# Tuning an antibody against a cyanobacterial DUF4143 protein

The target is a DUF4143 domain-containing protein from Cyanobacteria bacterium K_Offshore_surface_m2_239, and the sequence may represent just one of its domains.

Target sequence: MDVVIEAGGKLLPIAIKASASPRLADCAHLRTFRADYGSQARASLLLHIGTTMEWLTADVLAVPWWRVL

Starting antibody Fv: VH: QVQLQQSGPELVKPGASVKMSCKASGYTITDYVTGWVKQRTGQGLEWIGEIDAETGVSYYNEKFKDKATLTADKSSNTAYMQLSSLTSEDSAVYFCARIDVEYNDNLAYWGQGTTVTVSS VL: DIELTQSPASLSASVGETVTITCRASGNVDDELAWYQQKQGKSPQLLVYKASNLADGVPSRFSGSGSGTQYSLKINSLQPEDFGSYYCQHIDDSDSRTFGGGTKLEIK

The two are predicted to dock like this:
Amino acid sequence: MDVVIEAGGKLLPIAIKASASPRLADCAHLRTFRADYGSQARASLLLHIGTTMEWLTADVLAVPWWRVL
Amino acid sequence: QVQLQQSGPELVKPGASVKMSCKASGYTITDYVTGWVKQRTGQGLEWIGEIDAETGVSYYNEKFKDKATLTADKSSNTAYMQLSSLTSEDSAVYFCARIDVEYNDNLAYWGQGTTVTVSS
Amino acid sequence: DIELTQSPASLSASVGETVTITCRASGNVDDELAWYQQKQGKSPQLLVYKASNLADGVPSRFSGSGSGTQYSLKINSLQPEDFGSYYCQHIDDSDSRTFGGGTKLEIK
Repeated sequence: MDVVIEAGGKLLPIAIKASASPRLADCAHLRTFRADYGSQARASLLLHIGTTMEWLTADVLAVPWWRVL
Repeated sequence: QVQLQQSGPELVKPGASVKMSCKASGYTITDYVTGWVKQRTGQGLEWIGEIDAETGVSYYNEKFKDKATLTADKSSNTAYMQLSSLTSEDSAVYFCARIDVEYNDNLAYWGQGTTVTVSS
Repeated sequence: DIELTQSPASLSASVGETVTITCRASGNVDDELAWYQQKQGKSPQLLVYKASNLADGVPSRFSGSGSGTQYSLKINSLQPEDFGSYYCQHIDDSDSRTFGGGTKLEIK
């Protein structure tokens, strides 16, 4: 499930994943999704059902979904 | 239509290296991760590893870390696998496949396979 | 590491029969289980993902079920094109993939 949050003229693409582990395919997906929004989207989030919070790439932060409620 | 066209069969000597290709058509290879699978004659499937063609980042099954090297060329829309220090255990069909997030990161589209035969 | 044990290893059946193939995981895989079909001399094809979802174009006579450590693939009313090998697959937390040993489905 993909959503975009807007704030201050910048966009934050978010992918929501029903699995515990972020995967390389999720980073590729978010890269493609973010490209649809151009320079307004400089980073993105992967929300997952696991416990880790980590940068998967320079532009993708993996976060447990319950941390952003 | 999505297709993965793999390079032709290879007959090689023990100790040599071989590099095979997987050309994507119907999509841009940097939009999806490409995975690789080994199948020995009459046997099951083994995972080798995967590559993101945009970044060059690869993950490998521990069994294959010293055997396989995954690369990609964005401009030719092609992924590659090199096998080194070949032995008879490396004789197999090798498949490439596209990993699709829409199918829960499963192998949705497969190449036709490249047969490698290692003979003395 | 998760191991997948498929049973039976081979199976003979007639056109029109219903068969069930099982896949047992060595630990809970939380429905992260897929099924692939491979016909003789061909590439594998994705049938089922996330335990029970049919991939596009897969006939409705195929169904996946199970939870935890026990999963099944059911094929209703076998057709001639259904004979071949079937593999379950799991993607683990380390982004590694494990295939079951396979089940060969032959015509009786």

The site runs from Lys17 on a strand, through a loop carrying Ala18, Ser19, Ser21, Pro22 and Arg23, into a helical stretch with Leu24, Ala25, Asp26, Ala28, His29, Arg31 and Thr32. Ile49 lies on another loop.

Every structure and outcome here is a prediction, with no binding measurements behind it. Each step modifies the current lead, the best design so far, and is compared with it. Antibody residues are numbered sequentially along each chain and labelled heavy-chain or light-chain; unlabelled residues belong to the target.

## Step 1: heavy-chain D31S/D105N

This pair ranks worse than the starting design. In CDR-H3, heavy-chain Asp105 forms salt bridges with Lys17 and Arg23, despite lying near the negative Asp26. In CDR-H1, heavy-chain Asp31 only grazes Ala28 and Thr32. The variant has no reliable pose, so lost charge pairing is a plausible but unconfirmed cause.

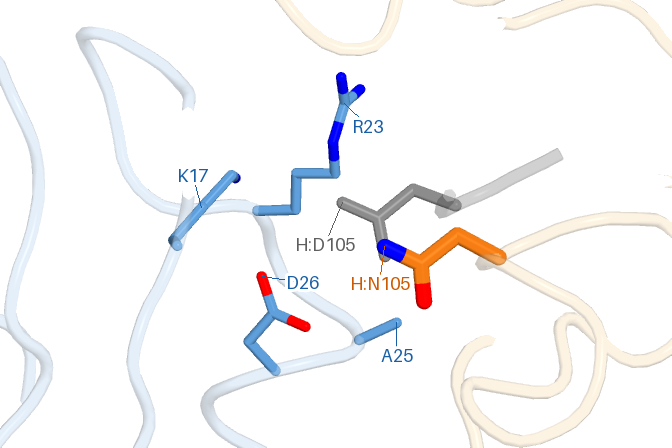
Heavy-chain D105N beside Lys17, Arg23 and Asp26, with the old side chain gray, the new one orange and target residues blue. These views use one predicted model apiece and draw its polar contacts as dashes; the text follows the consensus of the predictions, so the two can differ.

## Step 2: heavy-chain N104D, light-chain K50L/R97M

These substitutions come out ahead in the prediction and become the current lead. Heavy-chain Asp104 hydrogen-bonds to Ser19, where asparagine only brushed Arg23. Light-chain Leu50, in CDR-L2, stays in faint contact with Ala18, and light-chain Met97, in CDR-L3, just reaches Arg23.

Arg23 trades its salt bridges with heavy-chain Asp105 and light-chain Glu32 for one with heavy-chain Glu50. Light-chain Glu32 now bonds to Ser19, and heavy-chain Ile99 packs against Ala25. All three substitutions make the antibody more negative, which may suit this basic patch.

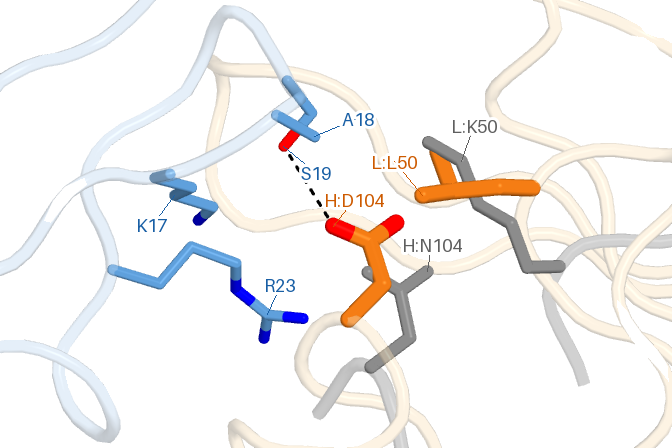
Heavy-chain N104D and light-chain K50L with Lys17, Ala18, Ser19 and Arg23.

## Step 3: heavy-chain Y59N/D104F/D105N

The variant underperforms in silico. In CDR-H2, heavy-chain Tyr59 rests against Leu24, which the smaller asparagine hardly reaches. Heavy-chain Phe104 cannot keep the Ser19 hydrogen bond. Heavy-chain Asn105 turns an awkward like-charge encounter with Asp26 into a hydrogen bond, but gives up the Lys17 salt bridge. The losses apparently outweigh that relief.

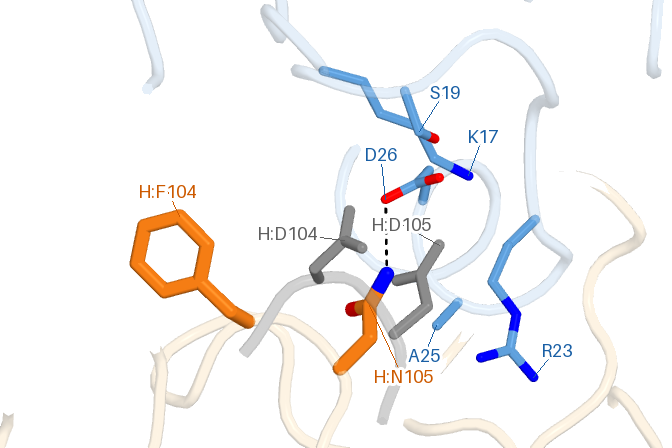
Heavy-chain D104F/D105N with Lys17, Ser19, Arg23 and Asp26.

## Step 4: light-chain I91N/D95N

This CDR-L3 pair ranks better and is carried forward. Light-chain Asn91 lies against Arg23 as isoleucine did. Light-chain Asp95 only skimmed Pro22 and Arg23, whereas asparagine hydrogen-bonds to the Leu24 backbone. Light-chain Ser96 also gains a backbone hydrogen bond with Arg23. Amides both donate and accept hydrogen bonds, which may help this loop fit the target's main chain.

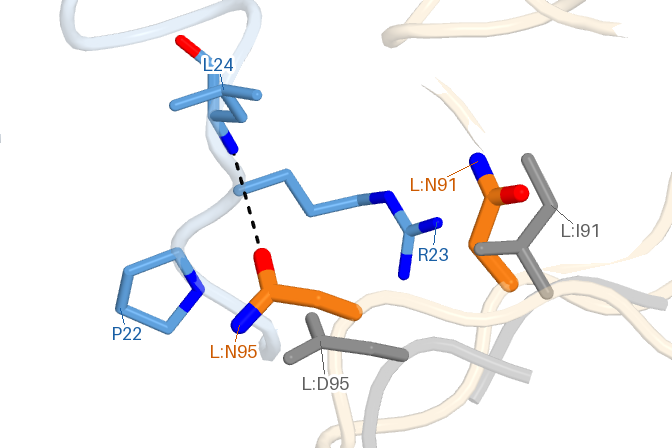
Light-chain I91N/D95N with Pro22, Arg23 and Leu24.

## Step 5: heavy-chain D52R/E54R/Y59T

The prediction puts this design far behind. In the current lead, heavy-chain Asp52 forms a salt bridge with Arg31, heavy-chain Glu54 lies against that arginine, and heavy-chain Asp52 and Tyr59 both contact Leu24. No dependable pose emerges for the variant. Bringing two arginines up to Arg31 probably causes repulsion, and threonine offers Leu24 less surface than tyrosine.

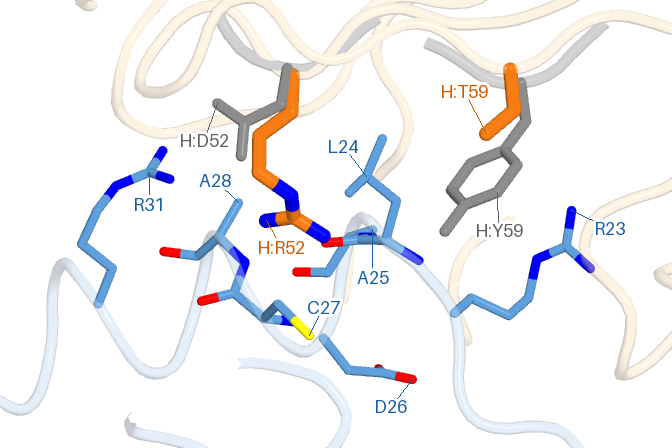
Heavy-chain D52R/Y59T, laid onto the earlier design's pose, near Leu24, Ala28 and Arg31.

## Step 6: heavy-chain D105G, light-chain D92G

The two glycines rank worse. Heavy-chain Gly105 makes a backbone hydrogen bond with Arg23 but has nothing to pair with Lys17. Light-chain position 92 loses its own backbone bond with Arg23. Although light-chain Asn91 and Ser94 gain hydrogen bonds to that arginine, heavy-chain Asp104 lets go of Ser19 and heavy-chain Ile99 leaves Ala25. Added flexibility may unsettle both loops.

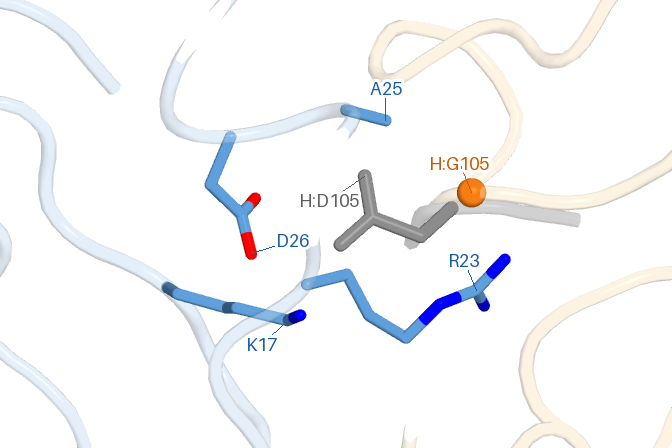
Heavy-chain D105G with Lys17, Arg23, Ala25 and Asp26.

## Step 7: heavy-chain I51W/D105V

This combination underperforms by a wide margin in silico. Heavy-chain Ile51 has only marginal contact with Leu24, while heavy-chain Asp105 pairs with Lys17. Valine cannot supply that charge, and a bulky tryptophan could distort CDR-H2. Without a trustworthy pose, neither idea can be checked.

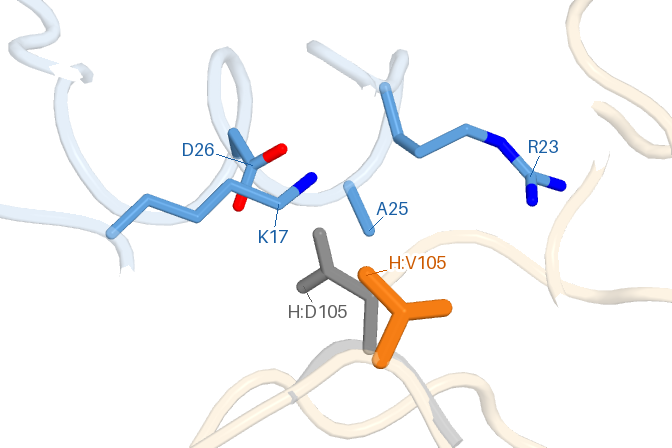
Heavy-chain D105V with Lys17, Arg23, Ala25 and Asp26.

## Step 8: heavy-chain T30S/D104P, light-chain L50F

The trio comes out behind in the prediction. Heavy-chain Ser30 preserves threonine's backbone hydrogen bond with Arg31. Heavy-chain Pro104, however, loses the Ser19 bond, and light-chain Phe50 loses leucine's faint contact with Ala18 and Ser19. New packing at Thr32 and Arg23 seems insufficient to compensate.

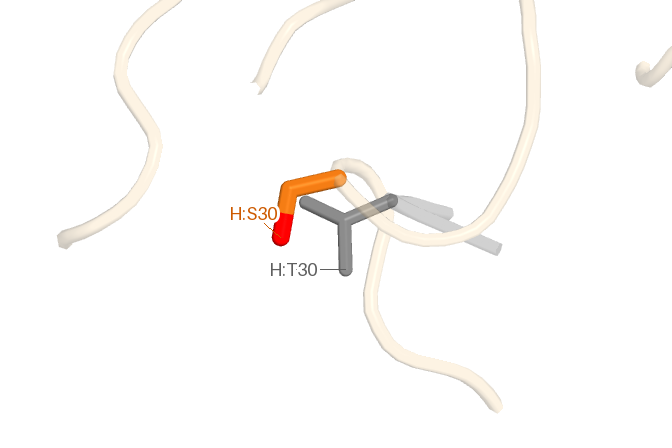
Heavy-chain T30S, with no target residue close enough to be drawn.

## Step 9: heavy-chain E54N, light-chain D92S

Here the design ranks worse. Heavy-chain Asn54 still sits against Arg31, light-chain Ser92 keeps the backbone bond with Arg23, and light-chain Asp93 even gains a hydrogen bond to Ser21. The contacts do not explain the decline, though removing negative charge near both arginines might contribute.

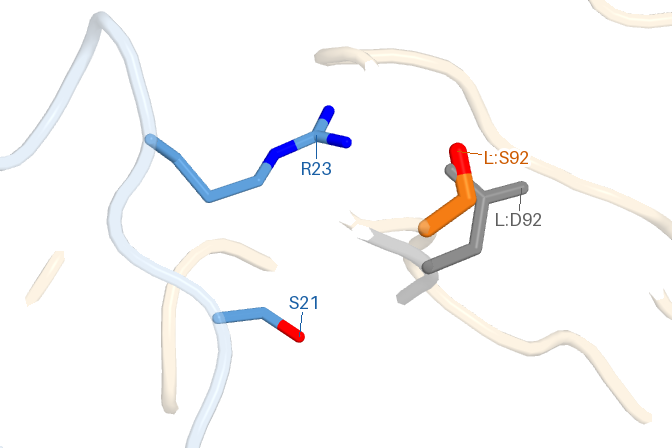
Light-chain D92S with Ser21 and Arg23.

## Step 10: light-chain E32D/S96D

This pair outperforms the current lead in silico and replaces it. In CDR-L1, the shorter light-chain Asp32 packs against Ser19 instead of hydrogen-bonding to it. Light-chain Asp96 retains the backbone bond with Arg23 and adds negative charge nearby. Light-chain Asp93 bonds to Ser21, and light-chain Asn95 gains a backbone bond with Arg23. A better-seated CDR-L3 may explain the gain, but neither substitution can be credited alone.

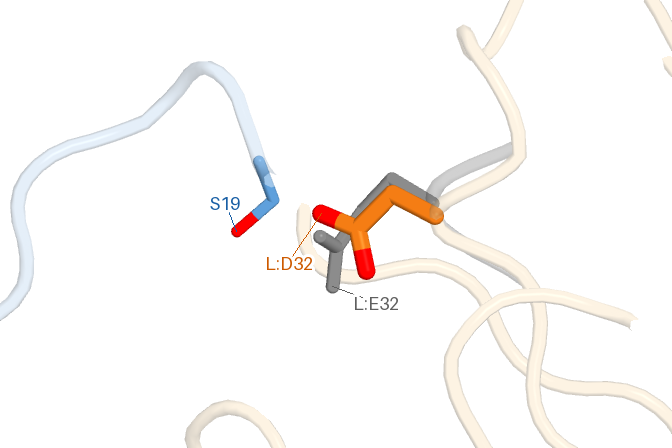
Light-chain E32D beside Ser19.

## Step 11: light-chain D32E/D92G/M97W

The result ranks far worse. Light-chain Glu32 adds hydrogen bonds to Ser19 and the Ala20 backbone, plus a salt bridge with Arg23. Light-chain Gly92 keeps its backbone bond with Arg23, while light-chain Trp97 makes no lasting contact where methionine grazed that arginine.

Arg23 regains heavy-chain Asp105 as a salt-bridge partner but loses heavy-chain Glu50. Light-chain Leu50 leaves Ala18, and light-chain Asp93 releases Ser21. The new bonds appear to come at the expense of a more favorable arrangement.

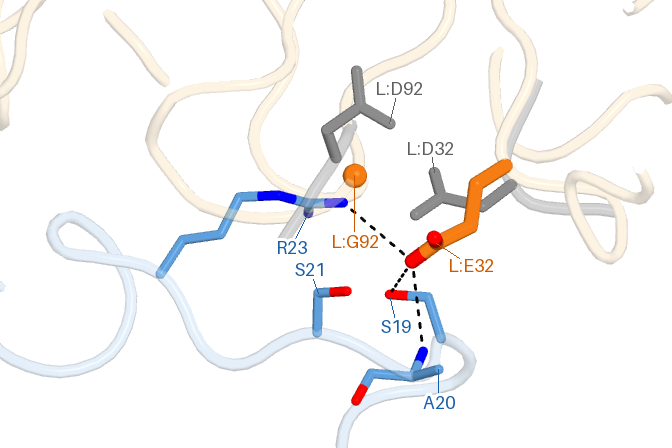
Light-chain D32E/D92G with Ser19, Ala20, Ser21 and Arg23.

## Step 12: heavy-chain I51F/D104S, light-chain N91W

These substitutions fall far behind in the prediction. Heavy-chain Phe51 loses isoleucine's slight contact with Leu24, and heavy-chain Ser104 no longer hydrogen-bonds to Ser19. Light-chain Trp91 still packs against Arg23 and adds a backbone bond, but light-chain Asp92 loses its own. Arg23 switches its salt bridge from heavy-chain Glu50 to light-chain Asp32, and the packing at Ala18 disappears. The large ring may be displacing the arginine.

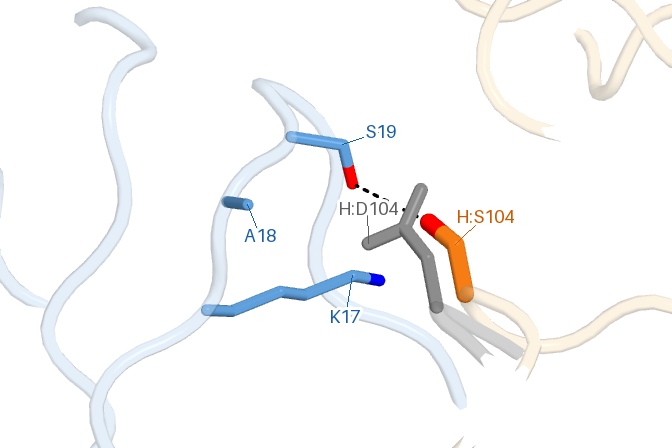
Heavy-chain D104S with Lys17, Ala18 and Ser19.

## Step 13: heavy-chain D52L, light-chain D30N

In silico, this variant underperforms heavily. Heavy-chain Leu52 packs against Leu24 and Ala28 but cannot keep aspartate's salt bridge with Arg31. Heavy-chain Glu54 takes over that pairing, while heavy-chain Thr30 loses its backbone bond with Arg31. Light-chain position 30 remains peripheral, brushing Ala20 instead of Ile49. Extra hydrophobic contact seems a poor trade for the polar network around Arg31.

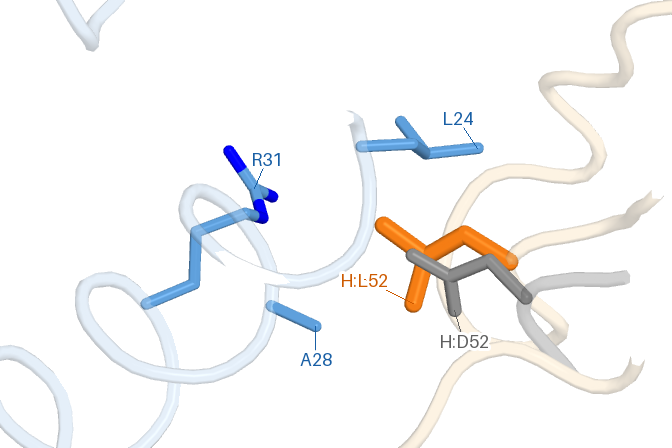
Heavy-chain D52L with Leu24, Ala28 and Arg31.

## Step 14: heavy-chain V101N/D105F

This CDR-H3 pair ranks much worse. Heavy-chain Val101 covers Ala25 and His29; asparagine gains a hydrogen bond to His29 but leaves Ala25. Heavy-chain Phe105 lies against Ala25 and Asp26, abandoning Lys17 and Arg23. Heavy-chain Ile99 also loses Ala25, and both heavy-chain Asp104 and light-chain Asp32 lose their Ser19 contacts, suggesting a wider disturbance.

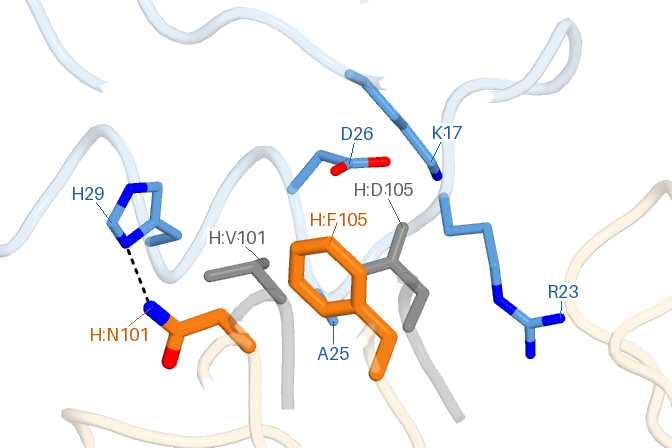
Heavy-chain V101N/D105F with Lys17, Arg23, Ala25, Asp26 and His29.

## Step 15: heavy-chain I51E, light-chain L50D

The two acidic substitutions come out behind in the prediction. Heavy-chain Glu51 only skims Leu24, as isoleucine did, and light-chain Asp50 hardly reaches Ala18, against which leucine packs. Neither carboxylate finds a positive partner on the target, so negative charge seems to help only where it is suitably placed.

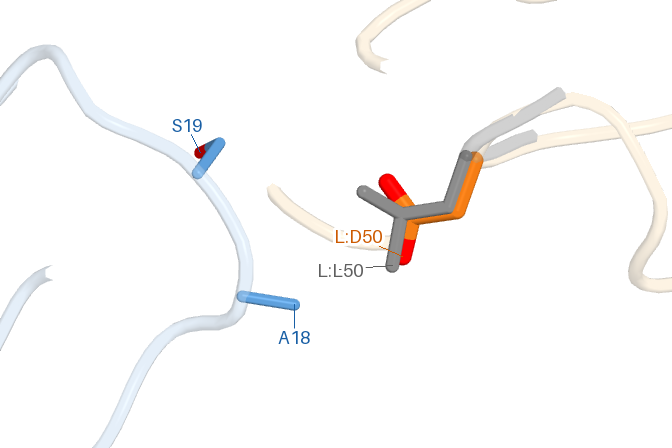
Light-chain L50D with Ala18 and Ser19.

## Step 16: heavy-chain V33Y, light-chain L50F

The aromatic pair ranks far worse. In the current lead, heavy-chain Val33 in CDR-H1 fits against Leu24 and Ala25, and light-chain Leu50 against Ala18. The variant cannot be placed with confidence. Rings may be too large for these close contacts, although that remains an inference.

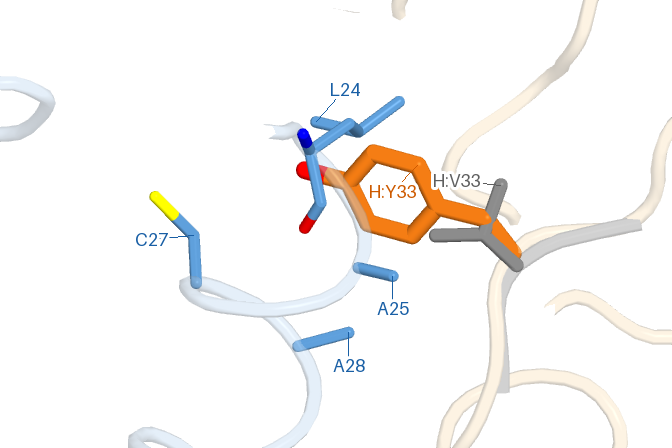
Heavy-chain V33Y, laid onto the earlier design's pose, with Leu24, Ala25 and Ala28.

## Step 17: heavy-chain D105E, light-chain D32S

The prediction places this variant far behind. Heavy-chain Glu105 keeps the Lys17 salt bridge and adds one with Arg23, while staying close to Asp26. Light-chain Ser32 loses aspartate's contact with Ser19. Heavy-chain Asp104 also releases Ser19, and packing at Ala18 and Ala25 is lost. The longer acid may shift CDR-H3, or the serine may leave the target loop unsupported; this pair cannot distinguish the two.

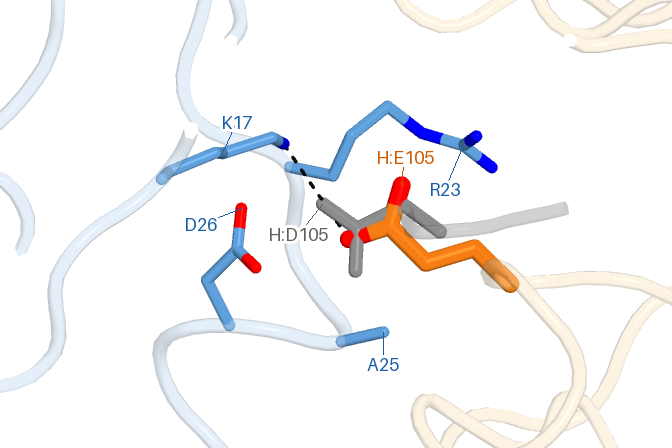
Heavy-chain D105E with Lys17, Arg23, Ala25 and Asp26.

## The best design

The best design comes from step 10 and carries heavy-chain N104D with light-chain E32D/K50L/I91N/D95N/S96D/R97M. It ranks far better than the start, and its predicted interface is moderately confident.

Final sequence: VH: QVQLQQSGPELVKPGASVKMSCKASGYTITDYVTGWVKQRTGQGLEWIGEIDAETGVSYYNEKFKDKATLTADKSSNTAYMQLSSLTSEDSAVYFCARIDVEYDDNLAYWGQGTTVTVSS VL: DIELTQSPASLSASVGETVTITCRASGNVDDDLAWYQQKQGKSPQLLVYLASNLADGVPSRFSGSGSGTQYSLKINSLQPEDFGSYYCQHNDDSNDMTFGGGTKLEIK

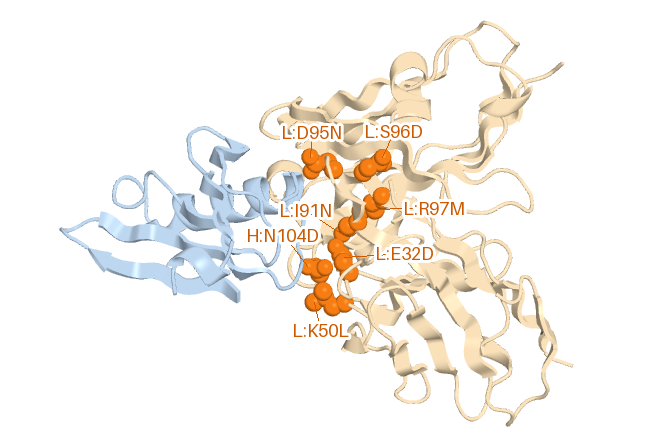
The whole final complex, with the target pale blue, the antibody pale orange and side chains that differ from the start as orange spheres.

## What this target wants from a binder

The predictions favor acidic partners for the basic residues: heavy-chain Asp105 for Lys17, heavy-chain Glu50 for Arg23, and heavy-chain Asp52, with Glu54 alongside, for Arg31. Heavy-chain Thr30 adds a backbone bond with Arg31. Around Arg23, they favor a polar CDR-L3, with light-chain Asn91, Asp92, Asn95 and Asp96. Short acids suit the serines, with heavy-chain Asp104 and light-chain Asp32 at Ser19 and light-chain Asp93 at Ser21.

The nonpolar surfaces are best matched by mostly aliphatic side chains: heavy-chain Val33 and Val57, plus Tyr59, at Leu24; heavy-chain Ile99 and Val101 at Ala25; and light-chain Leu50 at Ala18.

Since substitutions always come in groups here, these preferences are inferences. The predictions argue against positive charge facing Arg31, new aromatic bulk, glycines in CDR-H3 and CDR-L3, and replacing heavy-chain Asp52, Asp104 or Asp105. They also discourage adding a salt bridge to Arg23 at the cost of the surrounding contacts.